User: The target is the HicB-like antitoxin of toxin-antitoxin system domain-containing protein from Companilactobacillus.

Target sequence: MKAVYPIIMRNCKRNYYPYFIDIPDFDISLHAEDPYSGMQAARHRIVDEIDMLAENGKNIPRSNYIIPTSYQADIITLVDVDTNEFYNEKFEHENERHLSYN

Starting nanobody, numbered sequentially: EVQLVESGGGLVQPGGSLRLSCAASGYSISGLTMGWYRQAPGKGREFVAAITPGGRTYYADSVKGRFTISRDNSKNTVYLQMNSLRAEDTAVYYCAAWGYIRGYQQYWGQGTQVTVSS

Predicted complex (target, then binder):
């Protein structure tokens, strides 16, 4: 399944995982060290949530391309996910790093 | 404080079977993708298998059809059933958890040795 969702990030200015990430379509919140890791965490969390929703026979939010304009945030962006390829890409990358043989 | 502890490794003859277990403590695995990696002497760590929270499984081509990953969330445990073992399966096998716990992190166990030798 390929989909796109907005995420909302703000720096909470704390010492430990200072970025708060909101994923409104799934009602999920995360914390991260920086925006890059926040986007990675959001993509992963969305993939796992879709997997759990599908397993439980629940409705999966459709793609949402709308950038929210009424948030107090440092960064608002869209993230793309592919639930069929996410773990394939992750694990094939790991295998390729270990294939350097003569 | 998330801890992963592997068990079930040992010495086995080619063609034999072993079942590895990974017991998690300090956090529930029910919302996490869990996996197995292995590392042979002098080589890098290699992906073996993974299982998502929804039960979708992934396997390296080298083990597909011979190994089966499963999970028992009520026991907070992940398993790797290894059948038709070959000498090239000899490695230290590591359990891994990947996903959101206390921030976005990946966790590893200490490993269990599997040796396939006649």
């Amino acid at each position: 399944m390929k989909a796109v969702y907005p995420i909302i990030m703000r720096n909470c200015k704390r010492n430990y995982y200072p970025y708060f990430i909101d994923i409104p379509d799934f009602d999920i919140s995360l914390h991260a060290e920086d925006p890059y890791s926040g986007m990675q965490a959001a993509r992963h969390r969305i993939v796992d949530e879709i997997d759990m929703l599908a397993e439980n026979g629940k409705n999966i939010p459709r793609s949402n391309y709308i950038i929210p304009t009424s948030y107090q945030a440092d960064i608002i962006t869209l993230v793309d996910v592919d639930t069929n390829e996410f773990y394939n890409e992750k694990f094939e990358h790991e295998n390729e790093r270990h294939l350097s043989y003569n | 404080e998330v801890q992963l502890v592997e068990s079930g490794g040992g010495l086995v003859q080619p063609g034999g079977s072993l079942r590895l277990s990974c017991a998690a403590s300090g956090y529930s695995i029910s919302g996490l993708t869990m996996g197995w990696y292995r590392q042979a002497p002098g080589k890098g760590r290699e992906f073996v298998a993974a299982i998502t929270p929804g039960g979708r499984t992934y396997y390296a081509d080298s083990v597909k059809g011979r190994f089966t990953i499963s999970r028992d969330n009520s026991k907070n445990t992940v398993y790797l059933q290894m059948n038709s073992l070959r000498a090239e399966d000899t490695a230290v096998y590591y359990c891994a958890a990947w996903g959101y716990i206390r921030g976005y992190q990946q966790y590893w166990g200490q490993g269990t040795q599997v040796t396939v030798s006649s």

Every structure and binding effect described here is computed, not measured.

The first step is I101T in the binder's CDR3, where I101 has no reliably modelled contacts. Gain, loss or no change?

Reply: No change is predicted. Neither version docks convincingly, and the starting design remains the template.

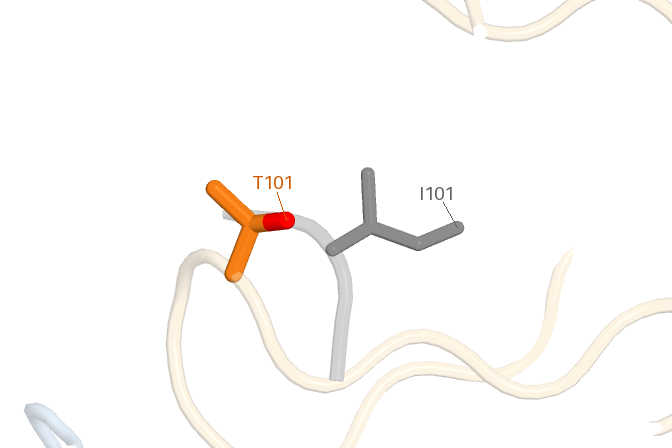
I101T, with no target residue close enough to draw; close-ups show old side chains gray, new ones orange and target residues blue. Throughout, dashed lines are the polar contacts of just the one model drawn; the text follows the consensus of the predictions, so the two can differ.

User: Label G55S with Y58N, at CDR2 positions without known contacts, as gain, loss or neutral.

Reply: A predicted loss. The placement stays uncertain, so contacts cannot explain it.

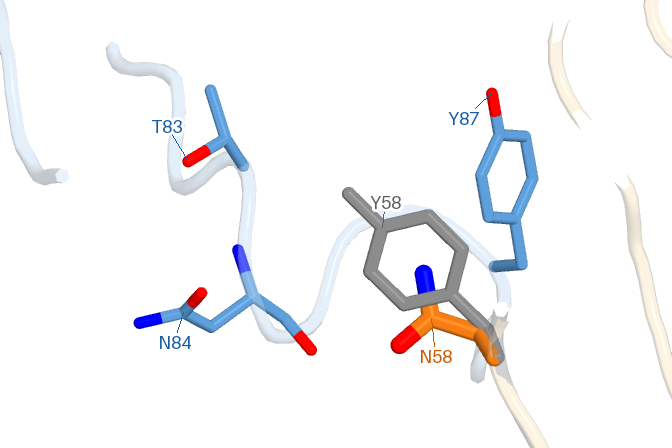
Y58N near target T83, N84 and Y87, with the old binder superimposed on the new pose.

User: R56 has no dependable contacts either. Does R56G with Y58F represent an improvement?

Reply: No, a predicted regression, again without a trustworthy structure to interpret.

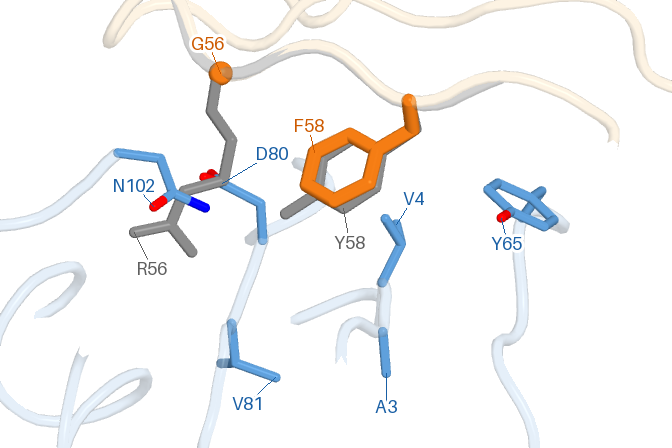
R56G and Y58F near target V4, Y65 and D80, with the old binder superimposed on the new pose.

User: Is the interaction likely to be reinforced by R102G and Y104E, at CDR3 positions with no established partners?

Reply: Yes, it is predicted to be reinforced, and this becomes the template. A credible pose appears: G102 hydrogen-bonds backbone to backbone with target strand residue H31, while E104 rests on target Q40 and A41 and forms a salt bridge with K90. Glycine's flexibility may let the loop meet the strand while the acid anchors it, though their contributions cannot be separated.

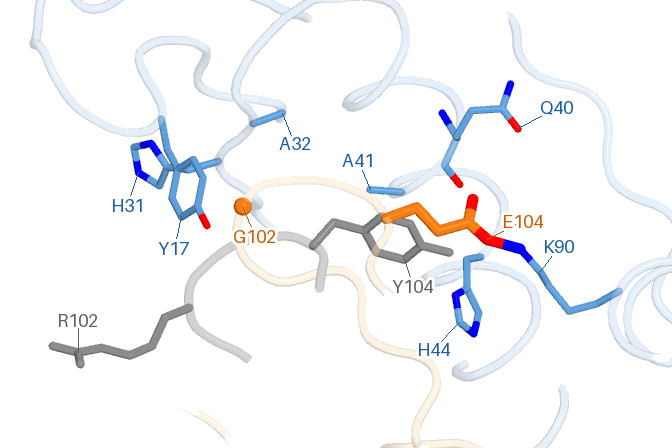
R102G and Y104E beside target H31, Q40, A41 and K90.

User: Binder P53 touches target D48 and M52, and G103 bonds to the backbone of H31. Gain, loss or no change from P53M with G103V?

Reply: A predicted loss. M53 keeps proline's partners, but V103 lies against target Y17 and H31 without the backbone bond, and contacts shift elsewhere. Valine may hinder the loop's pairing with the strand.

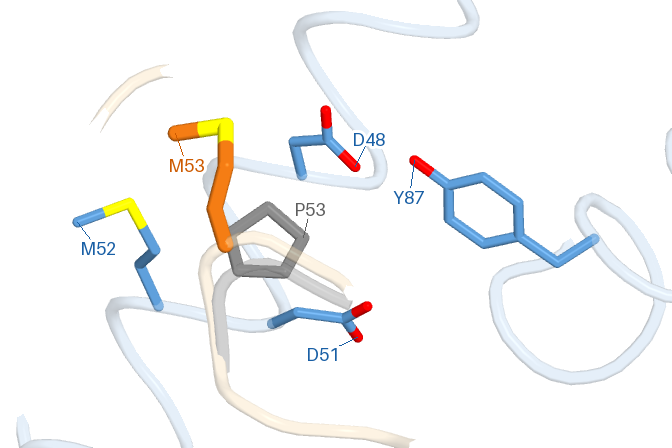
P53M beside target D48, D51, M52 and Y87.

User: Binder T52 and the G54 backbone both hydrogen-bond to target D51, and T52 also touches Y87. How would you label T52E with G54S?

Reply: A large predicted loss, with no reliable pose left. Glutamate may be repelled by D51, and serine may strain a turn suited to glycine.

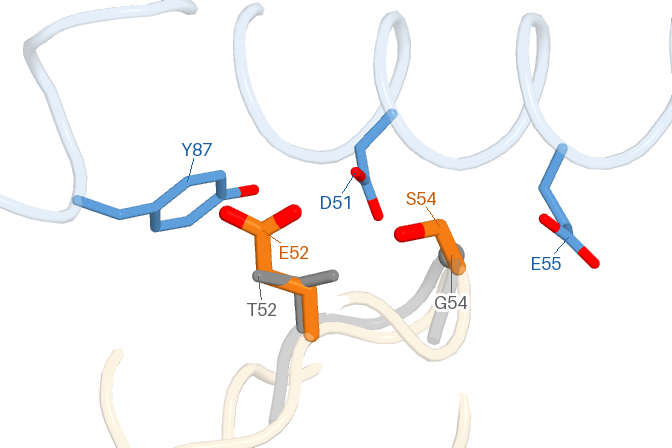
T52E and G54S, overlaid on the earlier pose, near target D51, E55 and Y87.

User: Binder W98 packs against target H44, K90 and F91, while E104 contacts Q40, A41 and K90. Does W98E with E104Y improve binding?

Reply: No, the prediction is a regression, and the docking becomes uncertain. Removing both a broad aromatic surface and the acid paired with K90 probably costs the loop its anchors.

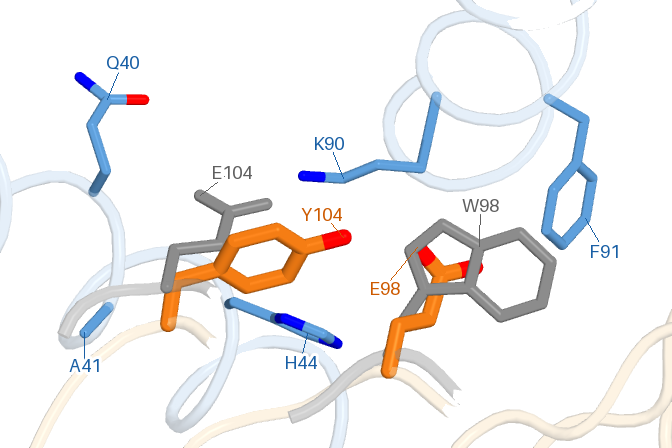
W98E and E104Y, overlaid on the earlier pose, near target H44, K90 and F91.

User: Binder T52 contacts target D51 and Y87, and Y58 lies against Y87 and F91. Are T52S and Y58R likely to reinforce the interaction?

Reply: No, it is predicted to be badly undermined, leaving no dependable pose. Serine retains a hydroxyl but lacks threonine's methyl, and arginine puts charge beside an aromatic patch. Either could weaken the packing.

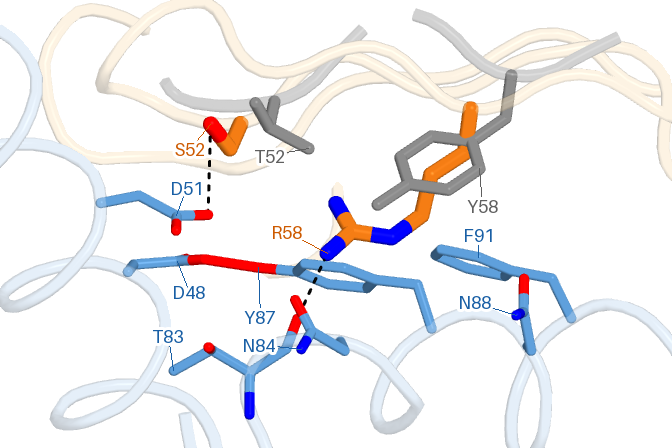
T52S and Y58R near target D51, Y87 and F91.

User: Binder T33, in CDR1, touches target F91, and G103 pairs with H31. Gain, loss or no change from T33V with G103M?

Reply: A large predicted loss, with the placement now unreliable. As with valine earlier, a side chain at 103 may disturb strand pairing, but T33V could contribute too.

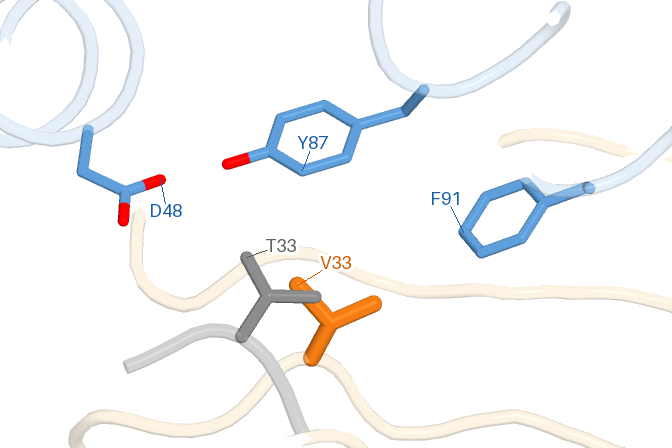
T33V near target D48, Y87 and F91.

User: Binder Y58 contacts target Y87 and F91, while G99 only grazes H44. Which label fits Y58S with G99Q?

Reply: Loss, and a large one in the predictions. No convincing pose remains. Serine is probably too small to cover the aromatic patch, and glutamine may crowd CDR3.

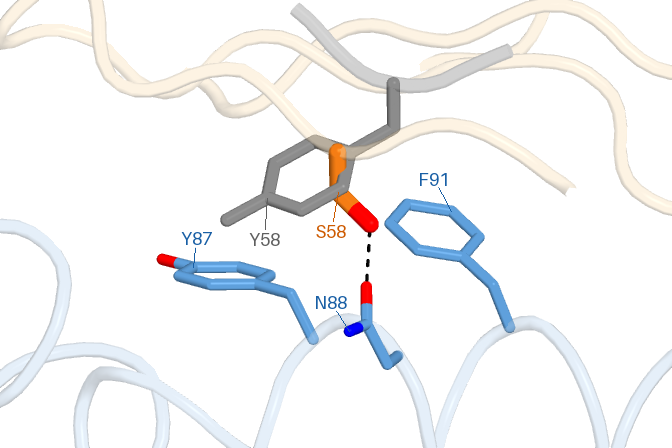
Y58S near target Y87, N88 and F91.

User: Binder T52 bonds to target D51 and touches Y87, and Y58 meets Y87 and F91. Is T52I with Y58F an improvement?

Reply: Yes, a large predicted improvement, and the new template. I52 packs against D51 and Y87, while F58 keeps tyrosine's partners. The hydrogen bonds from binder positions 52 and 54 to D51 disappear, but G102 and E104 gain backbone bonds to target E33 and S37, respectively. More nonpolar packing in CDR2 may seat the whole binder better, though neither replacement can take sole credit.

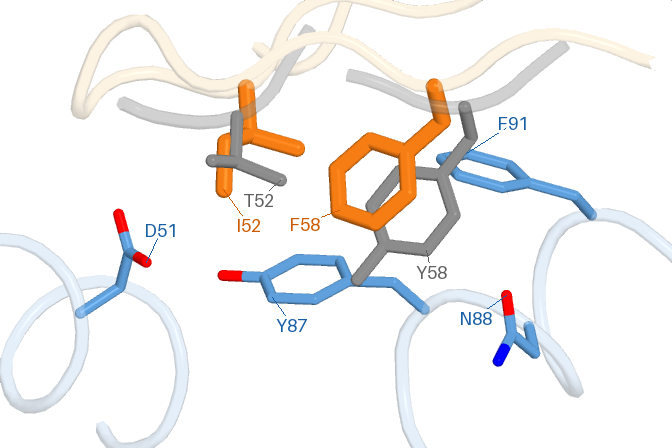
T52I and Y58F beside target D51, Y87 and F91.

User: Binder P53 now touches target D48, and I101 just brushes Y17. Are P53M and I101L likely to strengthen the interaction?

Reply: No, it is predicted to weaken. M53 adds contact with target M52, and L101 still skims Y17, so the contacts offer little explanation. Both variants with P53M fare worse, hinting that proline's rigidity matters.

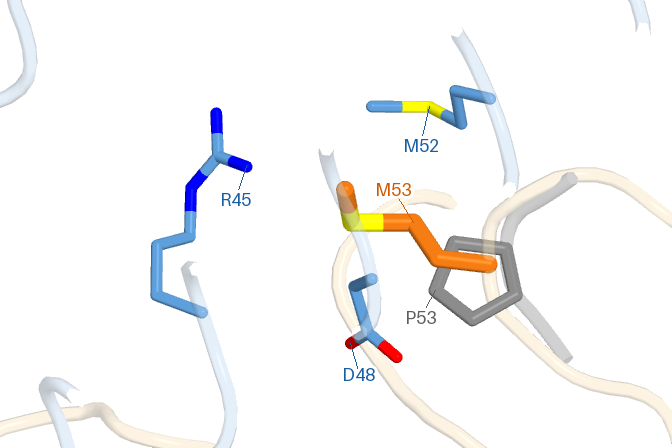
P53M beside target R45, D48 and M52.

User: Binder G54 lightly touches target D51, M52 and E55. Gain, loss or no change from G54L?

Reply: A large predicted loss. Leucine packs against those same residues, but binder I52 loses contact with target D51, P53 with D48, and Y100 with L30. The added bulk seems to push its neighbours away from the target.

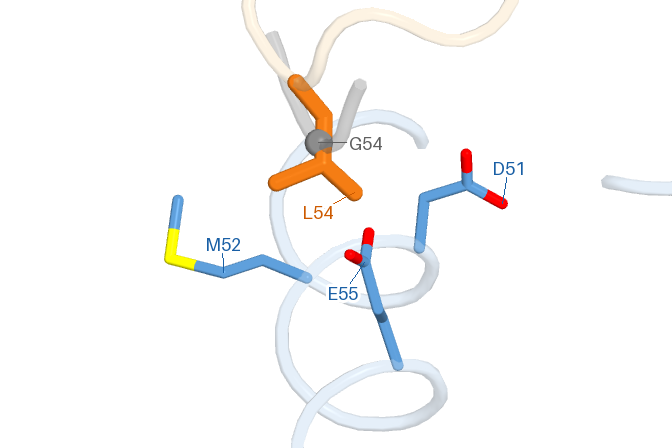
G54L beside target D51, M52 and E55.

User: Binder I52 rests on target D51 and Y87. Would you label I52L gain, loss or neutral?

Reply: A large predicted loss. Leucine keeps the same partners, yet binder E104 loses its backbone bond to target S37. Shape probably matters here: isoleucine and threonine branch next to the backbone, whereas leucine, serine and glutamate do not.

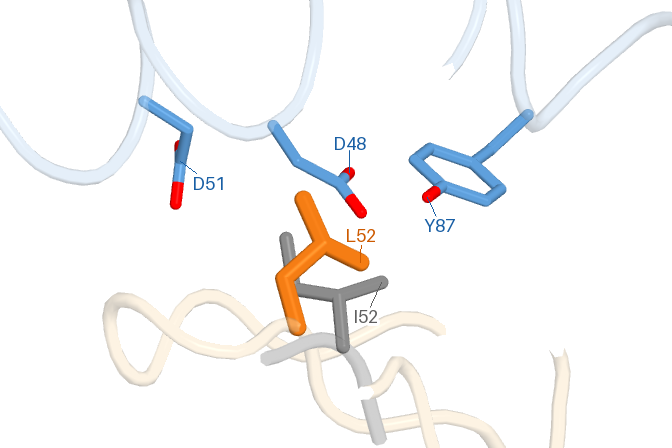
I52L beside target D48, D51 and Y87.

User: Binder Y100 contacts target L30, A41, H44 and R45 and hydrogen-bonds to D48. G102 pairs with the H31 and E33 backbones. Does Y100A with G102P improve binding?

Reply: No, a large regression is predicted. A100 reaches only target R45, P102 touches Y17 in place of the backbone pairing, and E104 loses its bond to S37. Alanine likely leaves a cavity, and proline has no backbone NH to donate.

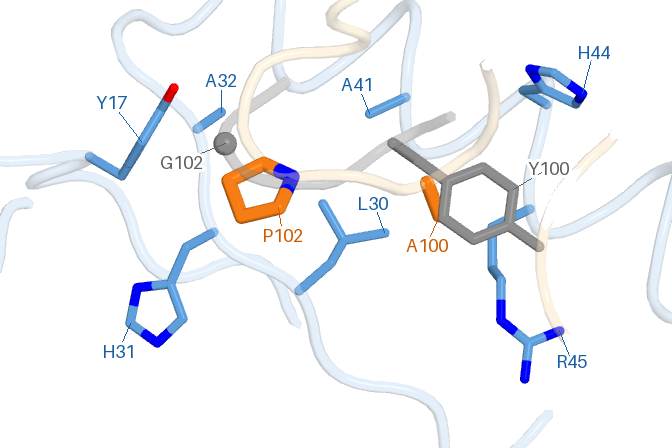
Y100A and G102P near target Y17, L30, H31 and R45.

User: With the template's Y100 and G102 making those same contacts, are Y100I and G102Y likely to reinforce the interaction?

Reply: No, it is predicted to be undermined. I100 preserves most of the packing but loses target D48. Y102 touches Y17, while the backbone bonds to H31, E33 and S37 vanish. Retained bulk at 100 may explain the smaller penalty, and the pairing seems to depend on glycine at 102.

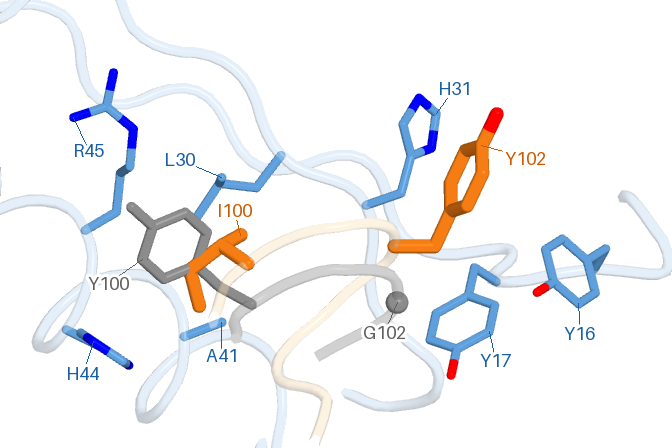
Y100I and G102Y near target Y17, L30, H31 and H44.

User: Binder Q106 hydrogen-bonds to target E94. Gain, loss or no change from Q106I?

Reply: A predicted gain, so it is carried forward. I106 packs against E94, and the binder's framework R45 gains hydrogen bonds to the backbones of target E94 and E96, along with packing on E96. Isoleucine may help this stretch of the target settle against the framework, outweighing the lost bond.

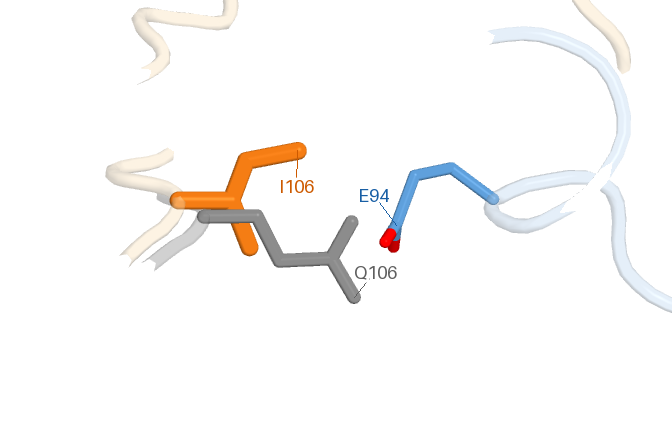
Q106I beside target E94.

User: Which design is best overall?

Reply: The one combining T52I, Y58F, R102G, Y104E and Q106I. It has a confidently modelled interface and is predicted to bind far better than the start.

Its sequence is: EVQLVESGGGLVQPGGSLRLSCAASGYSISGLTMGWYRQAPGKGREFVAAIIPGGRTFYADSVKGRFTISRDNSKNTVYLQMNSLRAEDTAVYYCAAWGYIGGEQIYWGQGTQVTVSS

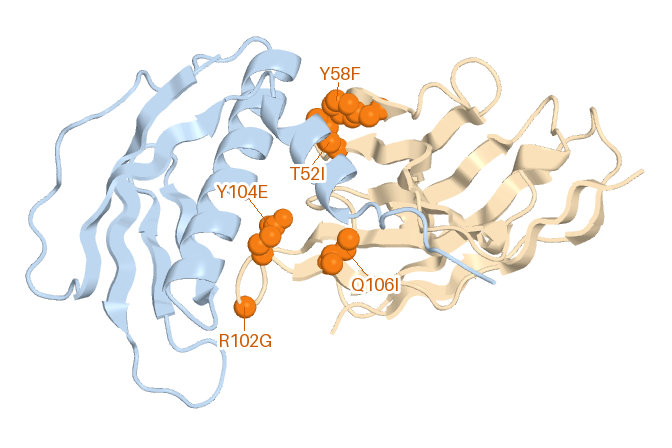
The final complex, with the target pale blue, the binder pale orange and side chains that differ from the start as orange spheres.

User: What does this target want from a binder?

Reply: The predictions favor nonpolar cover for the target's helical Y87 and F91, supplied by branched I52 and aromatic F58 and W98. They favor a large ring with a hydroxyl at binder position 100, spanning target L30, A41, H44 and R45 and bonding to D48.

Glycines at binder positions 102 and 103 appear to allow backbone pairing with target H31 and E33, and an acid at 104 meets K90. At the edges, binder I106 packs on target E94, while the binder's R45 and R56 form salt bridges with E96 and D51, respectively.

The predictions argue against bulk at binder position 54, leucine at 52, and, less certainly because those replacements came in pairs, losing P53, the aromatic residues or the CDR3 glycines. Extra local contact is worth little when it disrupts the fit elsewhere.